The target is a chromodomain of human chromodomain-helicase-DNA-binding protein 2, a chromatin remodeler.

Target sequence: ETIEKVLDSRLGKKGATGASTTVYAIEANGDPSGDFDTEKDEGEIQYLIKWKGWSYIHSTWESEESLQQQKVKGLKKLENFKKKEDEIKQWLG

Starting design, a 77-residue minibinder: NPPNLSLKQEVELLGRIIRIILRRGGVYNEEVEELIEEVLDVMEKHGIDPEIVMEKIRSMKSAEEILEYLIEIARNQ

The two are predicted to dock like this:
């Protein structure tokens, strides 16, 4: 799979990533991050990934670790997104 | 394979993605335009004439206003 765009970032429940996080999977089965409790659950930074060759409805939340483990192509797009986020945070700082 | 979604379900789910992108400060950006076109394609697939919908949304000034209208149409089918 190849990353086309990174649409967003969030602090999500660790492991609430992948195919279960599409908007239609959430409609059918519930949000795997829906009971996330920052006091009780471990969190991680997750990115909403638009996949090359797939429509936007198939976008998934992924962690950088999960993307690296899957050996996806296009990780430079994630690096660029993170760089832009860091610049924005410093500017607002 | 995508699941079998009603017009209402598909438009509402695409709308959730549009609102995520808009929250990040994107107004009339390329991603929002692509998503609105996808909503119109879904509506045409379900028998709604896209020219009628486009005529109505041309007068609207924001992506949020357009999305609310599209969701309303989908709910009334």
């Amino acid at each position: 799979e190849t990353i086309e765009k990174v649409l967003d970032s969030r602090l999500g429940k660790k492991g609430a990533t992948g195919a279960s996080t599409t908007v239609y999977a959430i409609e059918a089965n519930g949000d795997p991050s829906g009971d996330f409790d920052t006091e009780k659950d471990e969190g991680e930074i997750q990115y909403l990934i638009k996949w090359k060759g797939w429509s936007y409805i198939h976008s998934t939340w992924e962690s950088e670790e999960s993307l690296q483990q899957q050996k996806v192509k296009g990780l430079k797009k994630l690096e660029n997104f993170k760089k832009k986020e860091d610049e924005i945070k410093q500017w607002l700082g | 394979n995508p699941p079998n979604l009603s017009l209402k379900q598909e438009v509402e789910l695409l709308g959730r993605i549009i609102r995520i992108i808009l929250r990040r400060g994107g107004v009339y950006n390329e991603e929002v335009e692509e998503l609105i076109e996808e909503v119109l394609d879904v509506m045409e697939k379900h028998g709604i004439d896209p020219e009628i919908v486009m005529e109505k949304i041309r007068s609207m000034k924001s992506a949020e206003e357009i999305l609310e209208y599209l969701i309303e149409i989908a709910r009334n089918q």

The site on the target combines nonpolar and aromatic side chains (Leu7, Val23, Tyr24, Tyr56, Ile57 and Phe81) with charged ones (Lys5, Asp8, Glu27, Lys84 and Glu85). The binder meets it with its N-terminal loop and first two helices. All structures and binding effects described here, however plausible, are computed and have not been measured.

## Trial 1: L13F

L13F leaves predicted affinity about where it is in the starting design. Leu13, in the binder's first helix, rests against target Val23, Tyr24 and Glu27. Phenylalanine keeps Val23 but exchanges the other two for Ile57, and the binder's N-terminal loop gains some contacts while losing others. The larger ring seems to redistribute the packing without improving it, and the starting design stays.

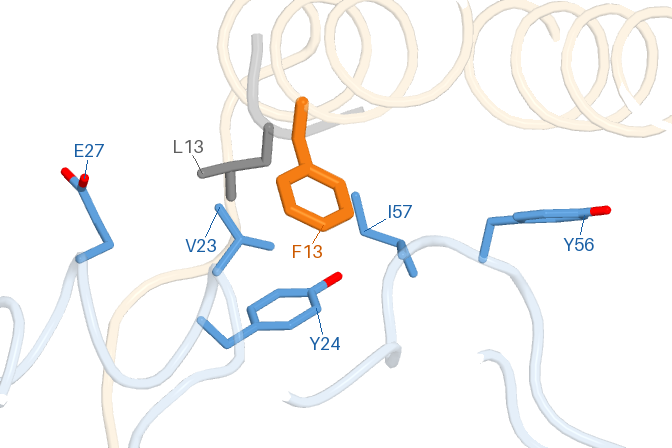
L13F, with the old side chain in gray, the new one in orange, and target Val23, Tyr24, Glu27, Tyr56 and Ile57 in blue. Dashes in these pictures mark polar contacts in a single prediction; a bond that most other predictions lack is treated as absent in the text.

## Trial 2: P2Y+I20N+R23H

With P2Y+I20N+R23H, predicted affinity falls. In the starting binder, Pro2 in the loop touches target His58, while in the first helix Ile20 lies against target Asp8 and Leu48, and Arg23 forms a salt bridge with that same aspartate. The variant cannot be placed reliably on the target, so its contacts are unknown. Polar asparagine may spoil the packing and a mostly neutral histidine may lose the bridge, but neither is tested alone. The changes are dropped.

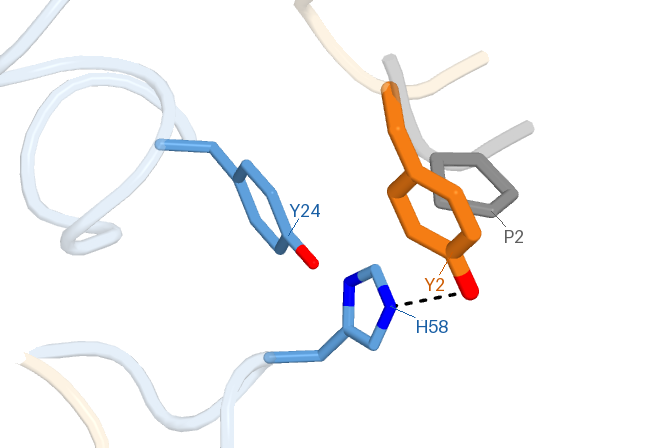
P2Y, shown with target Tyr24 and His58.

## Trial 3: P3F+I20N+E38F

P3F+I20N+E38F is expected to reduce affinity, so the starting design remains. Besides Ile20, the binder gives up Pro3, which sits against target Tyr24, and Glu38, which hydrogen-bonds from the second helix to target Ser55. Again no dependable arrangement emerges. Sharing I20N with the previous trial makes the loss of a nonpolar side chain there a suspect, although the accompanying changes could explain both results.

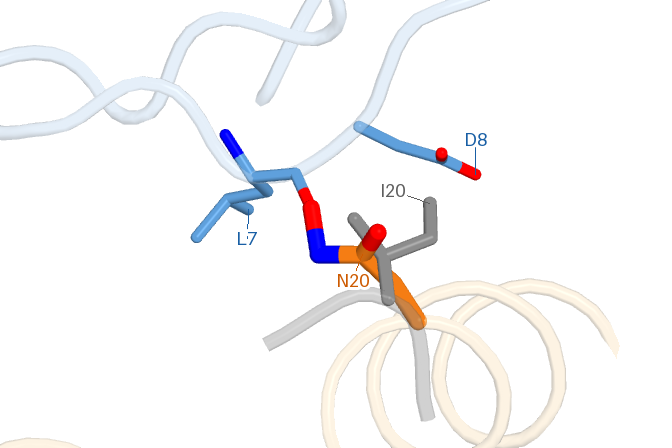
I20N near target Leu7 and Asp8, with the old binder overlaid on the new pose.

## Trial 4: I21M+R24I+E31W

Predicted affinity falls with I21M+R24I+E31W, and the set is not kept. In the binder's first helix, Ile21 only grazes target Leu7 and Tyr56, whereas Arg24 bridges to target Asp8 and Glu85 and leans on Phe81. Binder Glu31, in the second helix, pairs with target Lys5. Neutral replacements cannot make these salt bridges, a plausible cost, but the variant's position is uncertain and the three effects cannot be separated.

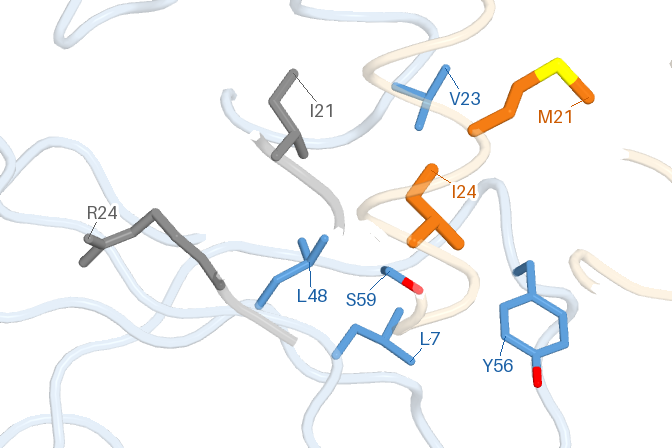
R24I and I21M with target Leu7, Val23, Leu48, Tyr56 and Ser59, the old binder superimposed on the new pose.

## Trial 5: K8R+L13A+E31I

K8R+L13A+E31I makes little difference to predicted affinity. Binder Lys8, in the first helix, has no lasting contact with the target. The other changes shorten binder Leu13 and remove the charge that pairs with target Lys5. Because the modelled complex is unreliable, the contacts cannot show whether these changes are each harmless or cancel out. The starting design is still the best design so far.

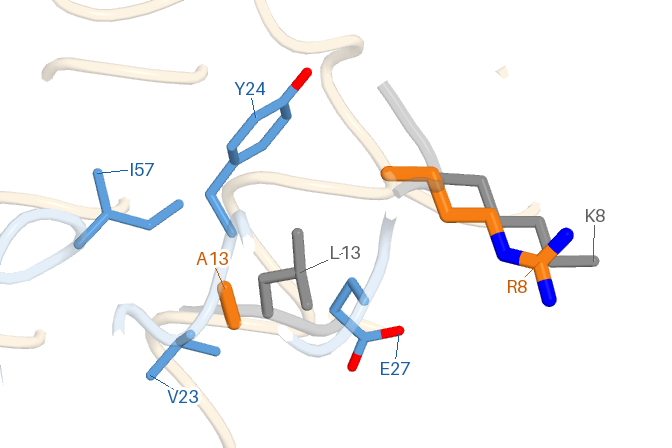
L13A and K8R, shown with target Val23, Tyr24, Glu27 and Ile57.

## Trial 6: L13A+I17L+V27E

With L13A+I17L+V27E, predicted affinity rises sharply. Binder Ala13 retains only target Glu27 of the leucine's three partners. One turn along the helix, Leu17 keeps target Tyr56 and reaches Leu7 in place of Val23. Position 27, in the binder's second helix, makes no consistent contact as either valine or glutamate.

Elsewhere, binder Leu5, Gln9 and Glu10 gain contacts with target Tyr24, Glu27 and Ile57 respectively, while contacts with target His58 and Leu48 disappear. The smaller residue at 13 and the differently branched one at 17 may let the first helix settle better, though no single change can take the credit. All three are carried forward.

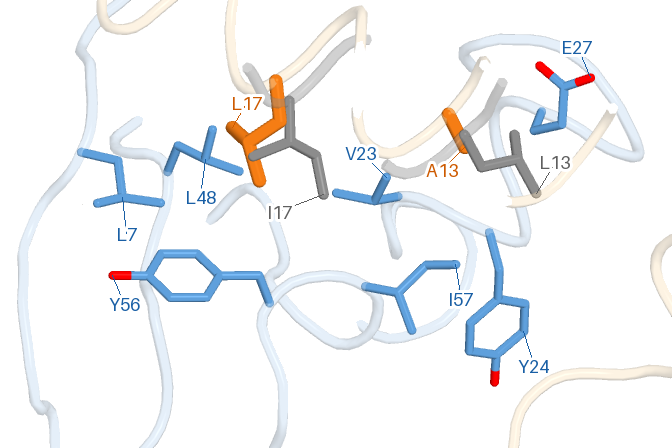
I17L and L13A among target Leu7, Val23, Tyr24, Glu27, Tyr56 and Ile57.

## Trial 7: E31I

E31I is expected to enhance affinity further. Binder Glu31 forms a salt bridge with target Lys5; isoleucine gives that up but still lies along the lysine and also touches target Leu7 and Tyr56. Binder Ile21 and Tyr28 now close against Leu7 too, and the binder's Glu27 finds a salt bridge with target Lys84.

Covering this nonpolar patch appears to be worth more than the original ion pair, which must compete with water. The same change brings no net gain in trial 5, so its surroundings may matter. E31I joins the best design so far.

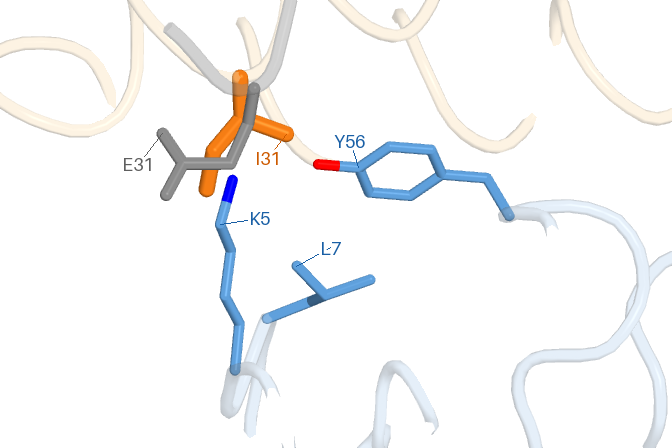
E31I beside target Lys5, Leu7 and Tyr56.

## Trial 8: R24Y

R24Y makes predicted affinity fall steeply. Tyrosine might still lie against target Phe81, but it has no positive charge to replace the arginine's bridges to target Asp8 and Glu85, and the variant has no well-defined placement. This single change shows that binder Arg24 matters to the prediction. Together with trial 4, it suggests that this acidic spot needs charge as well as bulk. Arg24 is retained.

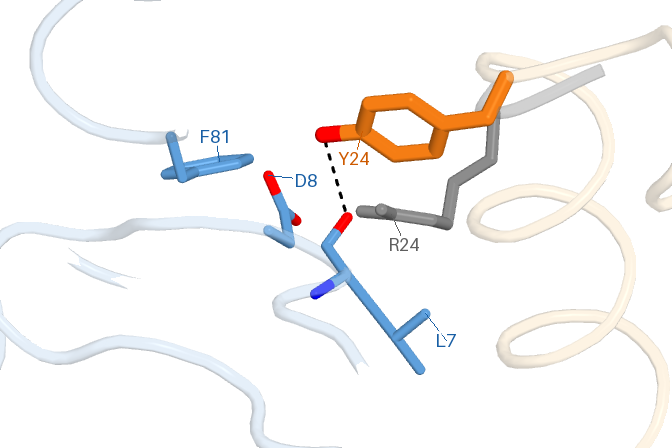
R24Y with target Leu7, Asp8 and Phe81, the old binder overlaid on the new pose.

## Trial 9: R16E+L17Q+E34Y

R16E+L17Q+E34Y is expected to reduce affinity greatly and is discarded. In the best design so far, binder Arg16 pairs with target Glu27, Leu17 covers target Leu7 and Tyr56, and Glu34 bridges to target Lys5 while hydrogen-bonding to Tyr56. The new contacts cannot be trusted. Charge reversal at 16, a polar amide on a nonpolar patch at 17 and a lost ion pair at 34 could all contribute.

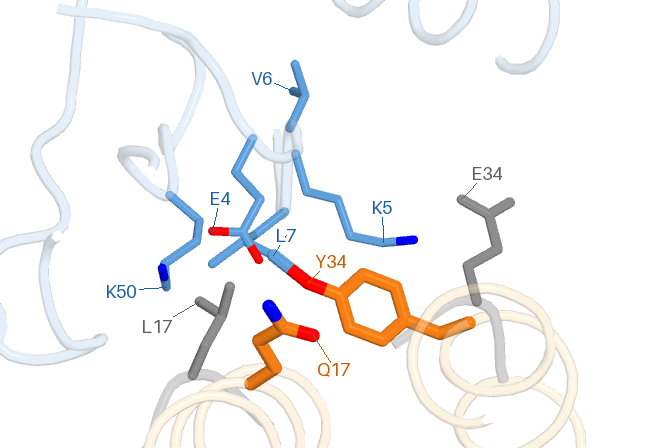
L17Q and E34Y with target Glu4, Lys5, Val6, Leu7 and Lys50, the old binder superimposed on the new pose.

## Trial 10: A13F+Y28V+I31D

After A13F+Y28V+I31D, predicted affinity falls by a wide margin. Binder Ala13, which by now touches target Val23 and Glu27, becomes a phenylalanine against Val23 and Ile57, and binder Arg16 loses its salt bridge. In the second helix, Val28 no longer reaches target Leu7, while Asp31 pairs with target Lys5 but abandons Leu7 and Tyr56.

Since phenylalanine at 13 is tolerated in trial 1, uncovering target Leu7 is an attractive explanation, although the ring may fit this later design less well. None of the changes is kept.

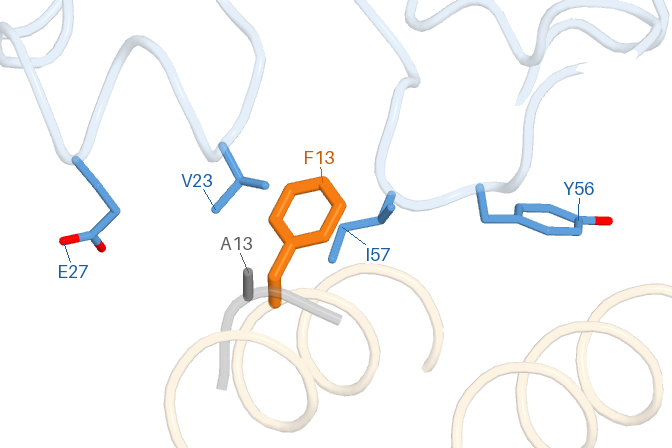
A13F, shown with target Val23, Glu27, Tyr56 and Ile57.

## Trial 11: A13S

A13S brings a large fall in predicted affinity. Serine keeps target Val23 and touches Tyr24 instead of Glu27. Along the helix, binder Glu10 trades target Ile57 for a hydrogen bond to Tyr24, Leu14 loses target Tyr56, and Leu17 moves from target Leu7 to Val23 and Ile57. A hydroxyl is costly to bury without a partner, so polarity is a likelier problem than size at a position that has accommodated leucine, phenylalanine and alanine. Ala13 stays.

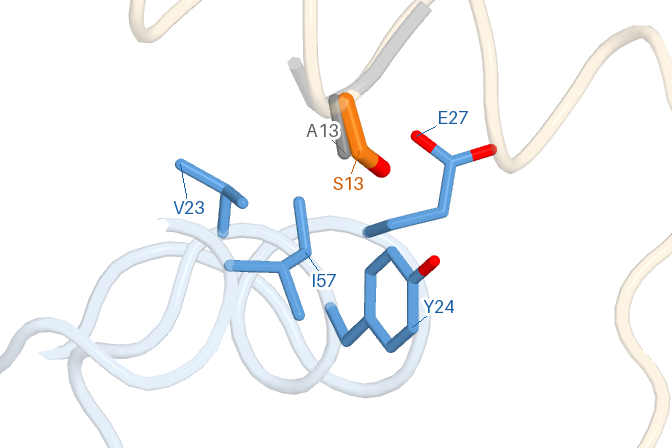
A13S among target Val23, Tyr24, Glu27 and Ile57.

## Trial 12: Q9E

For Q9E, predicted affinity falls sharply. Gln9, in the binder's first helix, rests against target Glu27, and glutamate keeps that contact while bringing two negative charges together. The binder shifts, gaining hydrogen bonds to target Tyr24 but losing the packing of its Glu10 and Leu14 against target Ile57 and Tyr56. As the two side chains are almost identical in shape, repulsion is the probable cause. Gln9 is retained.

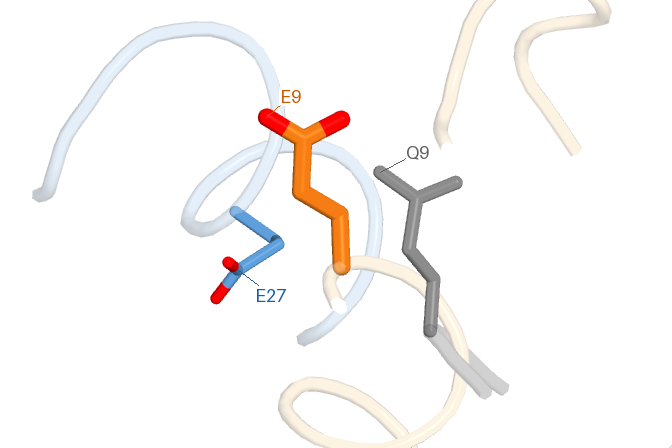
Q9E next to target Glu27.

## Trial 13: L35V

L35V is expected to enhance affinity slightly. From the binder's second helix, both leucine and the shorter valine touch target Tyr56. Binder Leu17 and Ile21 lose contact with target Leu7 in this model, so the contacts do not explain the gain. The change is carried forward.

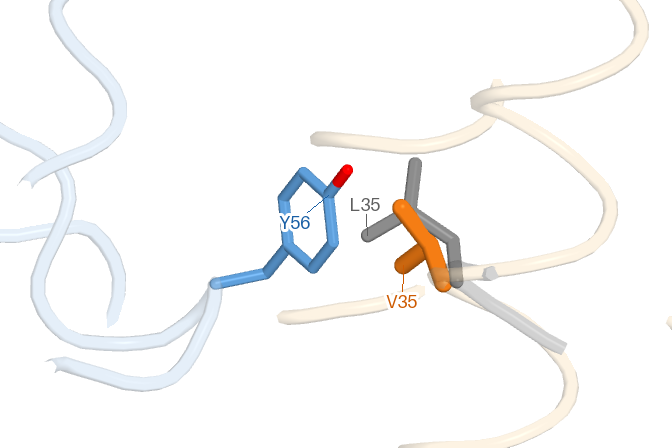
L35V beside target Tyr56.

## Trial 14: E10Q+I71L+E72K

Predicted affinity rises a little with E10Q+I71L+E72K, and all three are kept. Binder Gln10 lies against target Ile57 just as the glutamate does, and positions 71 and 72, in the fourth helix, have no persistent target contact before or after. Removing a charge beside a nonpolar residue may help, as may making the binder less negative near the site's acidic residues, but the trial isolates neither effect.

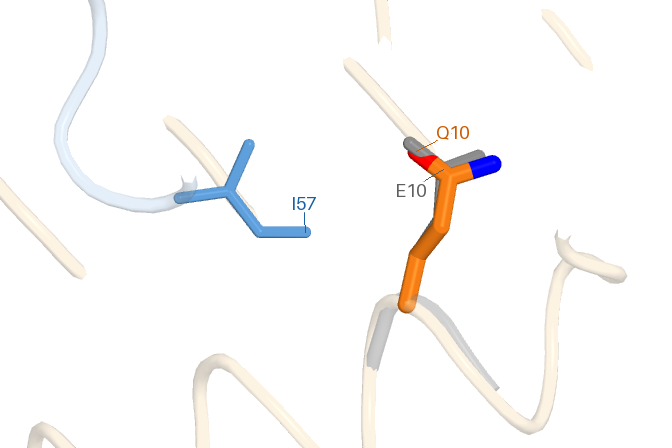
E10Q next to target Ile57.

## The resulting design

The best design overall carries E10Q+L13A+I17L+V27E+E31I+L35V+I71L+E72K. Its predicted affinity is far above that of the starting design, and its interface is modelled with confidence.

Final sequence: NPPNLSLKQQVEALGRLIRIILRRGGEYNEIVEEVIEEVLDVMEKHGIDPEIVMEKIRSMKSAEEILEYLLKIARNQ

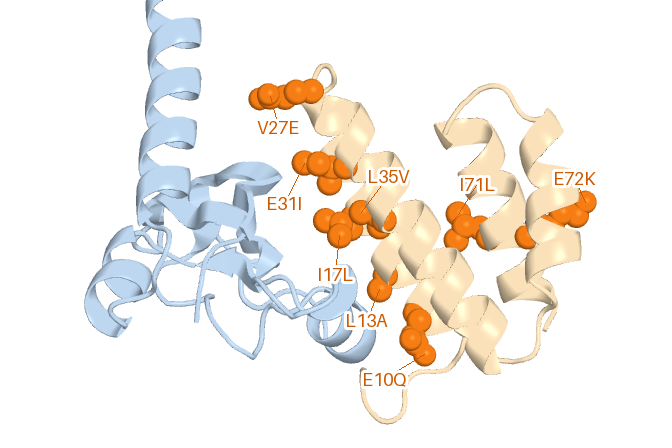
The whole final complex, with the target in pale blue, the binder in pale orange and the side chains that differ from the start as orange spheres.

## What this target wants

The predictions favor a nonpolar center. On the binder's first helix, Ala13, Leu14 and Leu17 together cover target Val23, Tyr56 and Ile57. Binder Ile21, Tyr28, Ile31 and Val35 extend that surface over target Leu7 and Tyr56 in the final model, and the N-terminal loop rests on target Tyr24. Single changes support alanine over serine at 13 and isoleucine over glutamate at 31.

Around that center, they favor complementary charges. The clearest case is binder Arg24 with target Asp8 and Glu85. Binder Arg16, Glu27 and Glu34 pair with target Glu27, Lys84 and Lys5 respectively, and binder Glu38 hydrogen-bonds to target Ser55 and the nearby backbone, although these four are only changed in combination.

The predictions argue against removing the positive charge at binder position 24, placing an acid at 9 or 31, or putting a polar group at 13. Polar replacements at 17 and 20 also look unfavorable, on weaker evidence.